The target is a bacterial protein containing a Tlde1 domain. Its site for the nanobody (VHH) studied here combines a helical stretch with neighbouring strands and loops.

Target sequence: MSWQYAQATGELYFNGEFVATGYSGKAEDTNKPKMQHMKNLGPIPRGEYKIHEPRRSPRTGPYVLPLSPVGHGAWNRTDFQIHGDSIKNSGTASSGCIIPPRNICKKIWGSGERKLIVIEKFD

Starting nanobody sequence: QVQLVESGGGLVQSGDSLRLSCTASGRTSSINIMGWYRQAPGKRRELVADISSSGSTFYADSVKGRFTISRDNTKDTVYLQMNSLKPEDTAVYYCNAFLRGSIKEYWGKGTQVTVSS

The two are predicted to dock like this:
């Protein structure tokens, strides 16, 4: 079915079941849905994304999953990724990344599900 | 259930090659990702390489150009060709698999690779 991420809480679900809590956004704008339009500050915008194959990134880590928006403009923001917190990239990573706990990127890719739905919060 | 059995480990000298194999049995038709991890004494288990059912590969920087992962879907087997081995490659190597639609990981018992100088 899909992966789901809630902007307000940082919760990550797979097929309706809770997996982990991460975050998106920077400083006081972290996990603030109303800030999703703000490049480099707000969390990843709401909408559907395709999850792409893992890559290495000098900025964001050794096992990064790029994301591309599907059917929306993401407020003209770019460079969306899911990446772990295990690297030293102070101030250089885009705020549009979802940053889950250790090893979650491997679980996402291992699941075979390539659809991510970003929502404001779970009901 | 999926069971994973590794083979091909051993003691070799620096510069030598080894080929590891991992064969899956059980509910193998839904395997999505197979891969190799390794753990040296006192260190965390680290990803070495993985490969999807469609052939998409990923390699750790530490094995850059020396190791090649490959997969035979008809035998449910993944291989790791390890060339130009170094003492730093000494570890227990573990096979790992994910099934499509699940985040559950399956692990083999591991096979020891020891590289002497």
């Amino acid at each position: 079915m899909s992966w789901q991420y809630a902007q307000a809480t940082g919760e990550l679900y797979f097929n309706g079941e809770f997996v982990a809590t991460g975050y998106s956004g920077k400083a006081e704008d972290t996990n603030k849905p109303k800030m999703q339009h703000m490049k480099n500050l707000g969390p990843i915008p709401r909408g559907e994304y395709k999850i792409h194959e893992p890559r290495r990134s000098p900025r964001t880590g050794p096992y990064v999953l790029p994301l591309s928006p599907v059917g929306h403009g993401a407020w003209n923001r770019t460079d969306f990724q899911i990446h772990g917190d295990s690297i030293k990239n102070s101030g250089t990573a885009s705020s549009g990344c979802i940053i889950p706990p250790r090893n979650i990127c491997k679980k996402i890719w291992g699941s075979g599900e390539r659809k991510l739905i970003v929502i404001e919060k779970f009901d | 259930q999926v069971q994973l059995v590794e083979s091909g480990g051993g003691l070799v000298q620096s510069g030598d090659s080894l080929r590891l194999s991992c064969t899956a049995s059980g509910r193998t038709s839904s395997i999505n990702i197979m891969g190799w991890y390794r753990q040296a004494p006192g260190k965390r288990r680290e990803l070495v390489a993985d490969i999807s059912s469609s052939g998409s590969t990923f390699y750790a920087d530490s094995v850059k150009g020396r190791f090649t992962i490959s997969r035979d879907n008809t035998k449910d087997t993944v291989y790791l060709q390890m060339n130009s081995l170094k003492p730093e490659d000494t570890a227990v190597y573990y096979c790992n698999a994910f099934l499509r639609g699940s985040i559950k990981e399956y692990w083999g018992k591991g096979t020891q690779v020891t590289v002497s100088s």

On the target, the helix presents Lys106, Lys107, Trp109, Gly110 and Ser111. The strands contribute Trp3, Phe14 and Val19, and the loops supply Glu53 through Arg56, Tyr63 and Arg102. Residues are numbered sequentially along each chain, without an antibody numbering scheme. All structures here are computed, so every effect on binding is a prediction and none is a measurement. Each candidate carries one mutation in the binder and is compared with the parent, the best design up to that point.

Phe98 to Leu, in CDR3, scores far below the parent, which is the starting nanobody. The phenylalanine lies against the target helix at Lys106, Lys107 and Gly110, whereas the leucine candidate yields no reliable binding pose. Glycine leaves a flat patch on a helix and lysines have long nonpolar stems, so a broad ring may cover this surface better than a branched side chain.

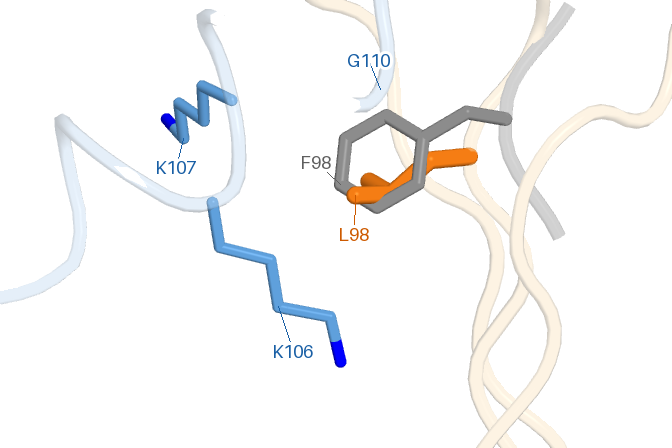
Phe98 to Leu beside target Lys106, Lys107 and Gly110, with the old side chain gray, the new one orange and target residues blue. Throughout, dashed lines are the polar contacts of just the one model drawn; the text goes by what most predictions agree on, which may be fewer bonds.

Phe98 to Ser is predicted to be very harmful. The complex cannot be modelled with confidence. Serine is small and polar, and presumably leaves uncovered the helical surface that the ring occupies.

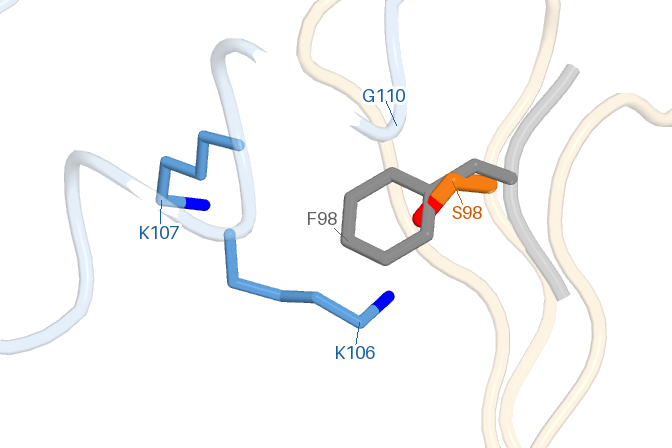
Phe98 to Ser with target Lys106, Lys107 and Gly110.

Phe58 to Asn, in CDR2, scores below the parent. This phenylalanine rests on target Pro54, Arg55 and Tyr63, and with asparagine the placement of the nanobody becomes uncertain. A short polar amide is probably a poor partner for the proline and tyrosine rings.

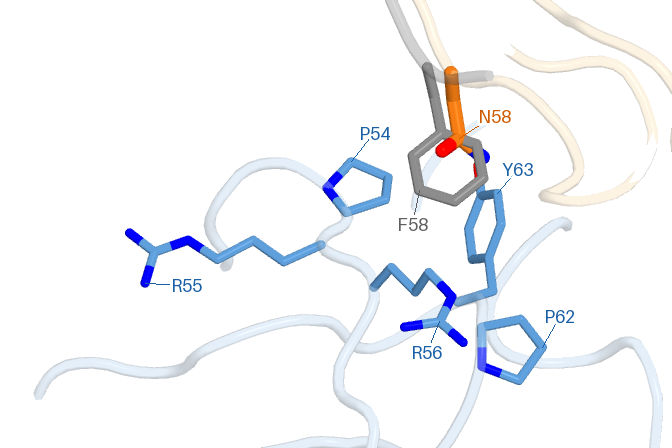
Phe58 to Asn with target Pro54, Arg55, Arg56, Pro62 and Tyr63.

The CDR3 mutation Ser102 to Pro is predicted to do considerable harm. The serine only grazes target Phe14, Gly110 and Ser111, yet the candidate has no dependable pose. Such light contacts do not explain the loss. Proline restricts the backbone and removes its amide hydrogen, which could distort the loop.

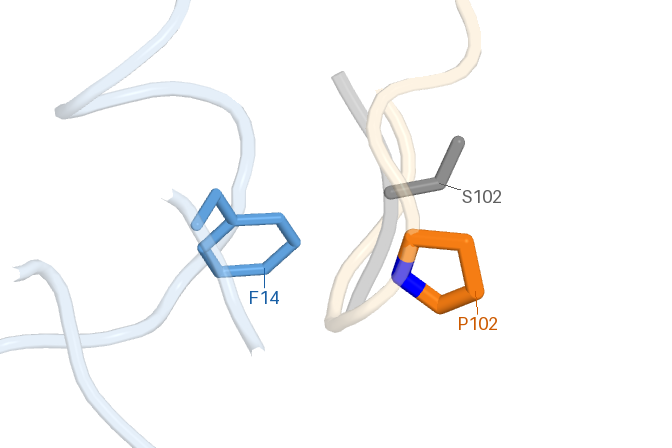
Ser102 to Pro, laid onto the parent's pose, near target Phe14.

Ser56 to Asn, in CDR2, is predicted to be harmless, though it brings no gain. The serine donates a hydrogen bond to target Glu53, while the asparagine makes only marginal contact with that residue. The bond therefore appears dispensable, and the parent is retained.

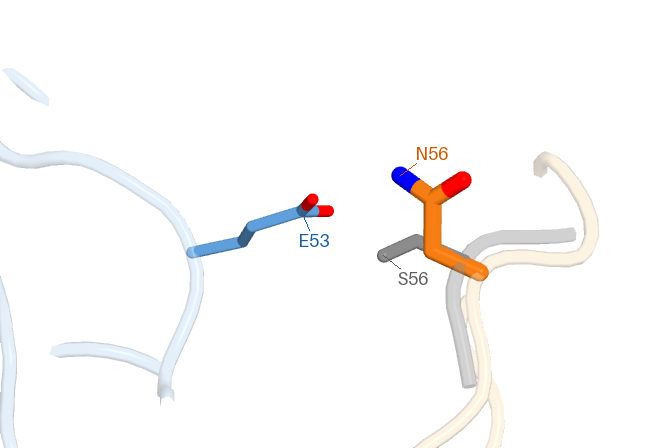
Ser56 to Asn beside target Glu53.

With Asp50 to Ser, also in CDR2, the candidate scores far below the parent. The aspartate forms a hydrogen bond with target Tyr63, and no trustworthy pose emerges without it. Serine may be too short to reach the tyrosine, and it gives up a negative charge facing a site rich in basic residues.

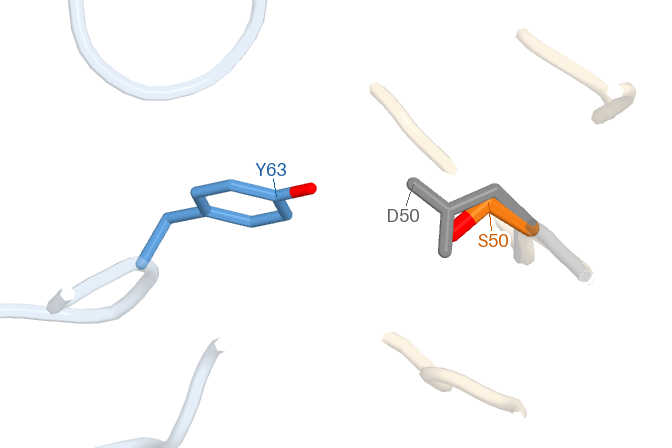
Asp50 to Ser, laid onto the parent's pose, with target Tyr63.

Ser102 to Gly is predicted to be strongly harmful. As with proline, the serine's faint contacts with target Phe14, Gly110 and Ser111 give way to an unresolved binding mode. Since both a more rigid and a more flexible residue fail, serine may help CDR3 hold a particular shape.

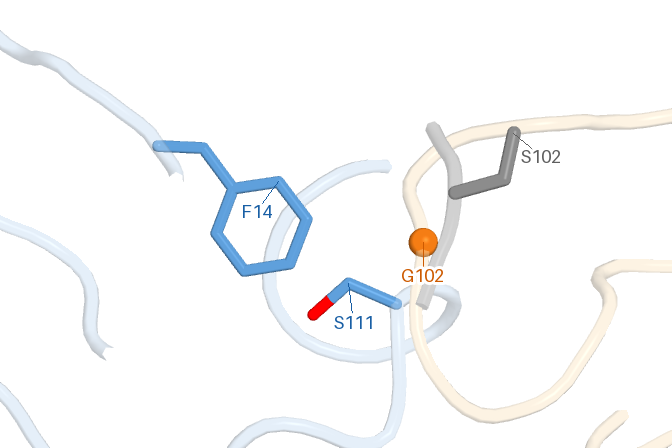
Ser102 to Gly with target Phe14 and Ser111.

Ile103 to Tyr, in CDR3, scores far below the parent. The isoleucine nestles among target Trp3, Phe14, Val19 and Lys107, a largely hydrophobic cluster where strands meet the helix. The tyrosine candidate cannot be placed reliably. Its longer, flat side chain and polar tip may not fit a space suited to a compact aliphatic group.

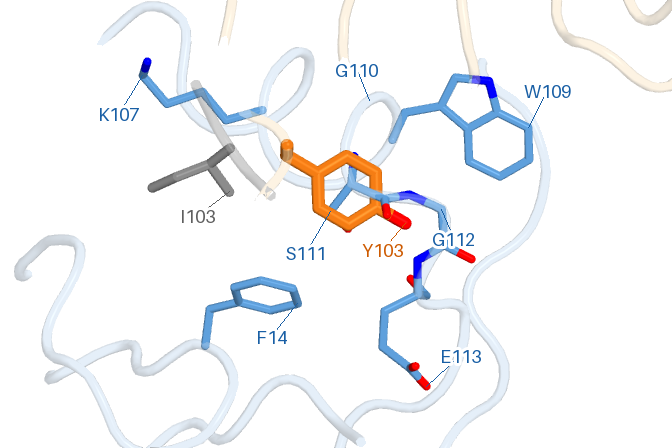
Ile103 to Tyr, laid onto the parent's pose, near target Phe14, Lys107 and Trp109 through Glu113.

A large predicted penalty follows Gly101 to Asp in CDR3. The glycine makes a backbone-to-backbone hydrogen bond with target Ser111, and the aspartate candidate has no credible pose. Aspartate has the same backbone groups, so the difficulty may be a lack of room for a side chain or a loop conformation that only glycine adopts easily.

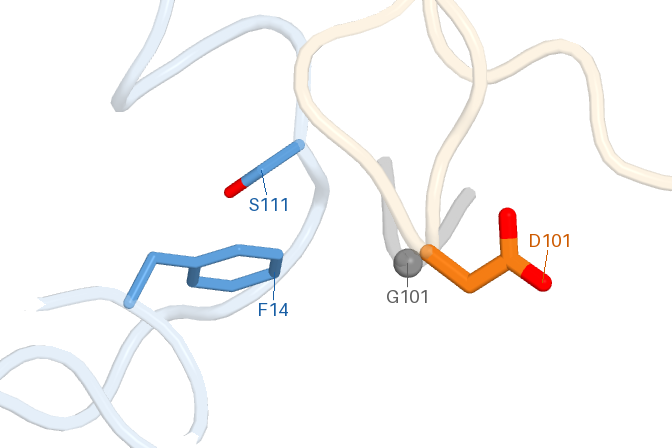
Gly101 to Asp, laid onto the parent's pose, with target Phe14 and Ser111.

Phe58 to Met scores about level with the parent and is not carried forward. Methionine keeps the packing against target Pro54, Arg55 and Tyr63. Taken with the asparagine result, this suggests that the position needs a sizeable nonpolar side chain, which need not be aromatic.

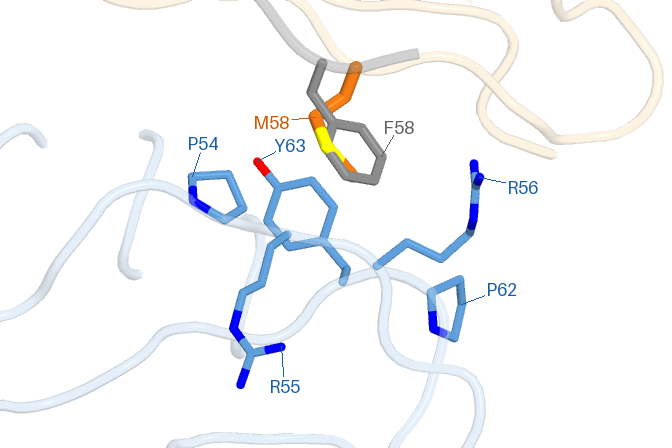
Phe58 to Met with target Pro54, Arg55, Arg56, Pro62 and Tyr63.

Ser56 to His scores above the parent. In place of the serine's hydrogen bond to target Glu53, the histidine packs against both Glu53 and Pro54. Its ring offers a broader surface than serine or asparagine, which may explain the gain. This candidate becomes the parent.

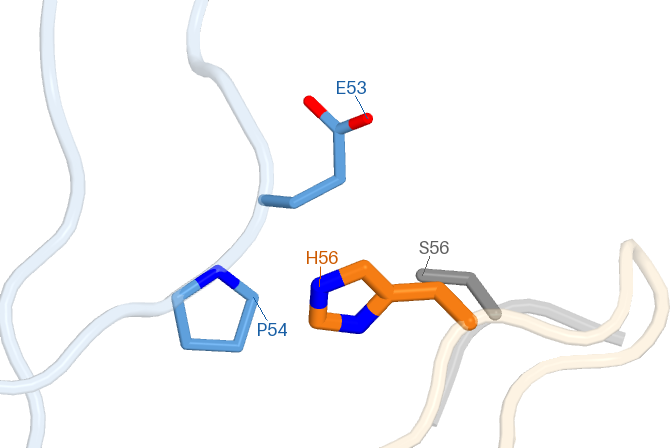
Ser56 to His with target Glu53 and Pro54.

Tyr59 to Ser, in CDR2, is predicted to be harmless. Neither residue makes a persistent contact with the target in this comparison, so the ring seems to contribute little. Elsewhere, binder Arg44 stops packing against target Arg102, a pairing of like charges whose loss has no evident net effect. The parent keeps Tyr59.

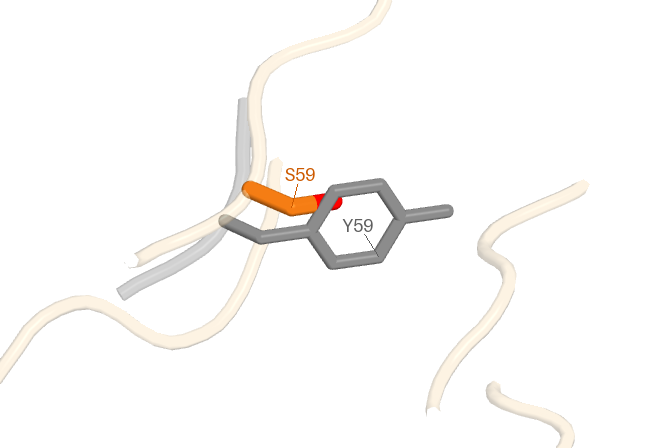
Tyr59 to Ser, with no target residue close enough to be drawn.

Phe98 to Glu scores far below the parent. A carboxylate might be expected to suit target Lys106 and Lys107, but no convincing pose is found. Leucine, serine and glutamate all fail here, which suggests that the ring's packing over the lysines and Gly110 matters more than an opposite charge.

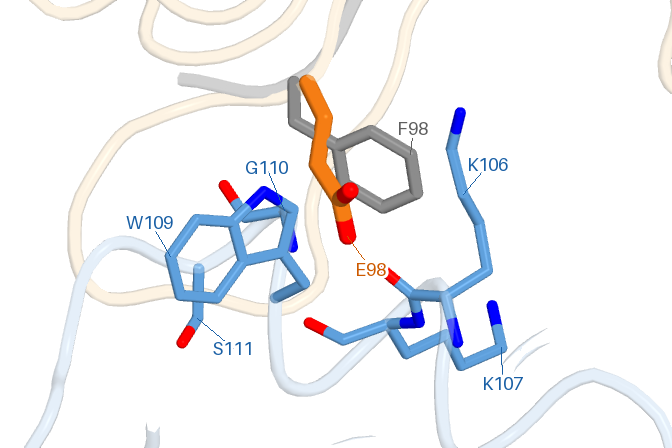
Phe98 to Glu, laid onto the parent's pose, with target Lys106, Lys107, Trp109, Gly110 and Ser111.

Ile33 to Leu, in CDR1, is predicted to be very helpful. In the current parent the isoleucine packs only against target Trp109, whereas leucine reaches Lys106, Trp109 and Gly110. The two side chains are the same size, but leucine branches one carbon farther from the backbone, which probably lets it lie more fully along the helix. The new parent carries both Leu33 and His56.

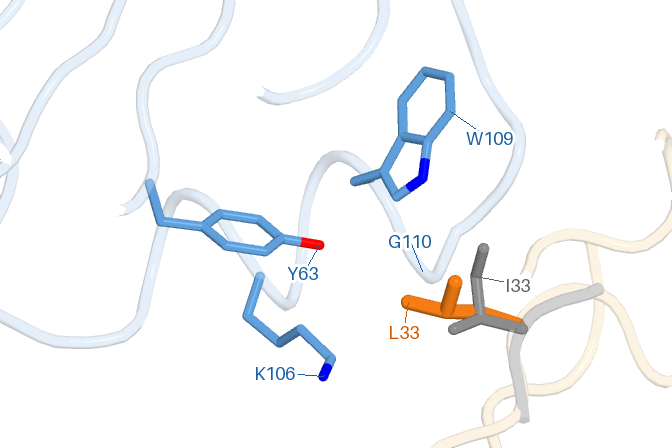
Ile33 to Leu with target Tyr63, Lys106, Trp109 and Gly110.

The CDR3 mutation Arg100 to Ile scores far below this parent. The arginine merely brushes target Ser111, yet the isoleucine candidate lacks a well-defined pose. That contact is too slight to account for the result, and an effect on the loop's conformation is possible.

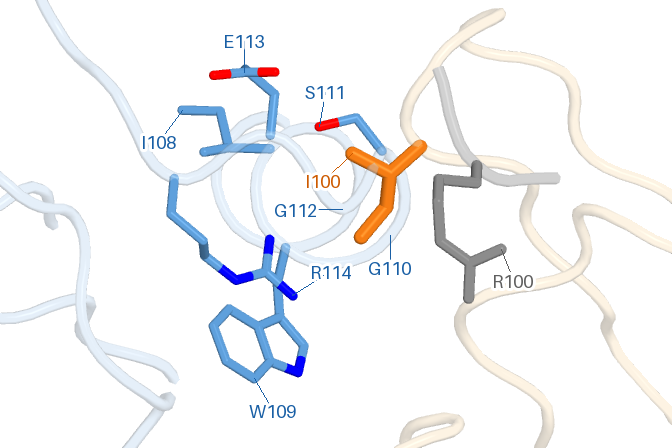
Arg100 to Ile, laid onto the parent's pose, beside target Ile108 through Arg114.

Ser52 to Tyr, in CDR2, is predicted to be highly harmful. The serine sits just within reach of target Trp109, and with tyrosine the modelled complex becomes unreliable. There may be too little room for a large ring at this spot.

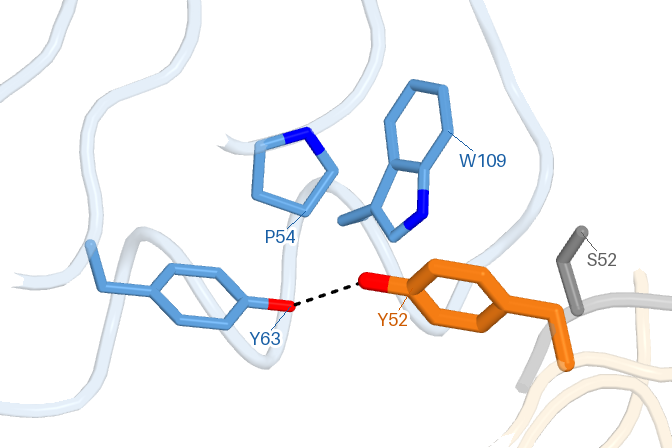
Ser52 to Tyr with target Pro54, Tyr63 and Trp109.

Asn96 to Thr, at the base of CDR3, scores much like the parent. Both residues make only glancing contact with target Lys106, but the surroundings shift. Binder Glu105 moves its salt bridge from target Lys107 to Lys106, binder Asp50 gains packing against Lys106, and the backbone of binder Ile103 forms a hydrogen bond with Lys107. These changes bring no net predicted benefit, and Asn96 is retained.

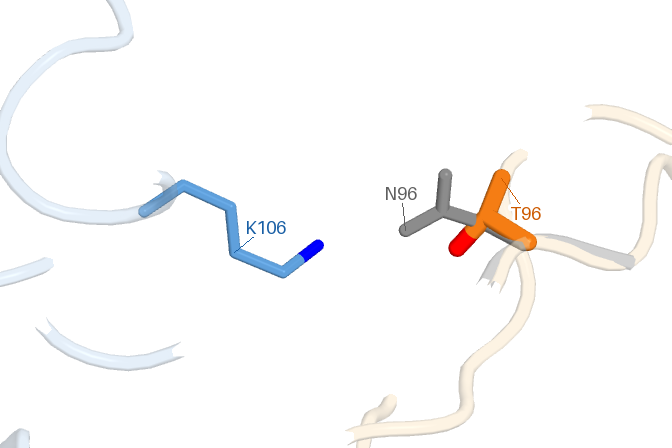
Asn96 to Thr beside target Lys106.

For Gly101 to Lys, the prediction is one of severe harm. The backbone hydrogen bond to target Ser111 disappears, the lysine finds no lasting partner, and the nanobody adopts a different pose. Side chains of both charges fail here, consistent with a need for glycine's small size or backbone freedom.

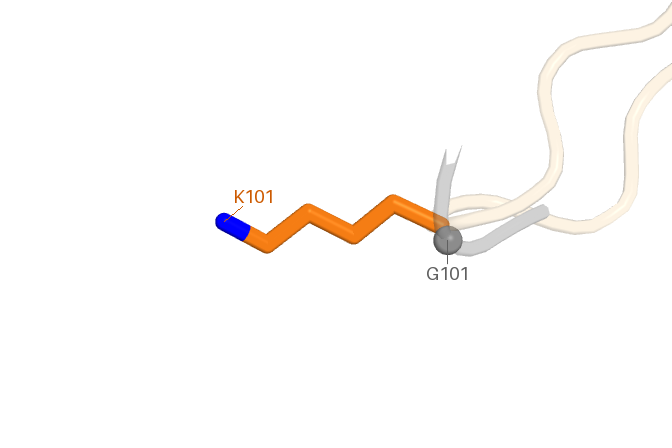
Gly101 to Lys, with the parent laid onto the new pose and no target residue close enough to be drawn.

Arg100 to Gly scores far below the parent. The pose changes, and the arginine's light contact with target Ser111 is replaced by an equally light one between the glycine and target Lys32. As with isoleucine, direct contacts do not explain the loss, and arginine may instead help organize CDR3.

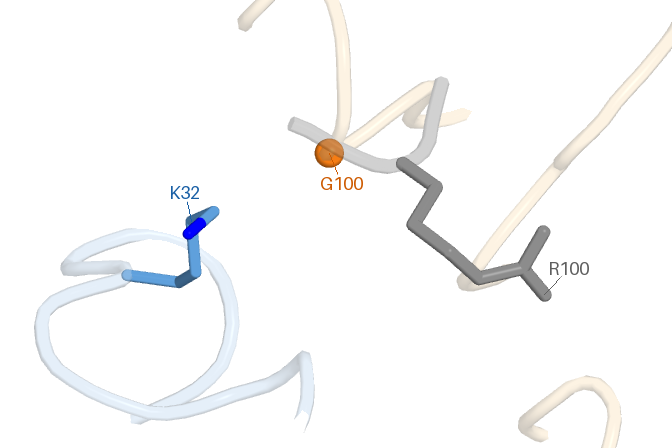
Arg100 to Gly, with the parent laid onto the new pose, near target Lys32.

The best design overall carries Ser56 to His and Ile33 to Leu. It scores far above the starting nanobody, and its interface is predicted with moderate confidence.

Final nanobody sequence: QVQLVESGGGLVQSGDSLRLSCTASGRTSSINLMGWYRQAPGKRRELVADISSSGHTFYADSVKGRFTISRDNTKDTVYLQMNSLKPEDTAVYYCNAFLRGSIKEYWGKGTQVTVSS

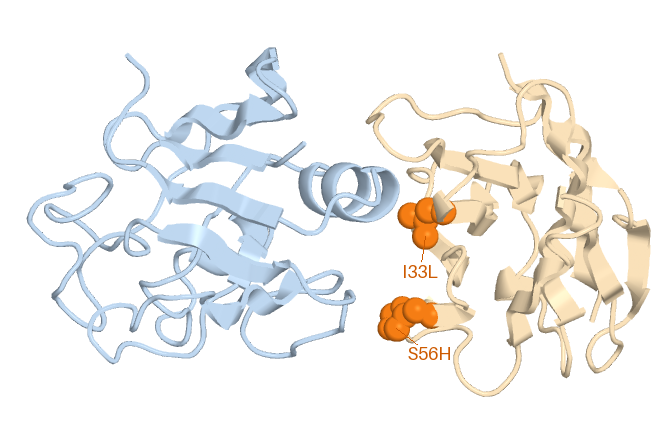
The whole final complex, with the target pale blue, the binder pale orange and the side chains that differ from the start shown as orange spheres.

The predictions favor a binder that covers the target helix with closely fitting nonpolar side chains. Leucine at binder position 33 lies along target Lys106, Trp109 and Gly110, and phenylalanine at 98 covers Lys106, Lys107 and Gly110. Binder Ile103 extends this packing to target Trp3, Phe14 and Val19. Against the target loop around Pro54, the models prefer histidine at binder position 56 and accept phenylalanine or methionine at 58.

Polar contacts complete the modelled interface. Binder Asp50 engages target Tyr63 and Lys106, and binder Gly101 pairs its backbone with target Ser111. Several other contacts are present but untested by mutation: binder Asp61 and Glu105 form salt bridges with target Arg56 and Lys107 respectively, binder Tyr37 hydrogen bonds to target Lys106, and binder Asn32 bonds to the target backbone at Trp109 and Gly110.

In the binder, the predictions argue against replacing Phe98 or Asp50, placing a short polar residue at 58, or introducing a bulky ring at 52 or 103. They also favor leaving Arg100, Gly101 and Ser102 intact, since every mutation tried in that stretch is predicted to be very harmful despite its sparse side-chain contact with the target.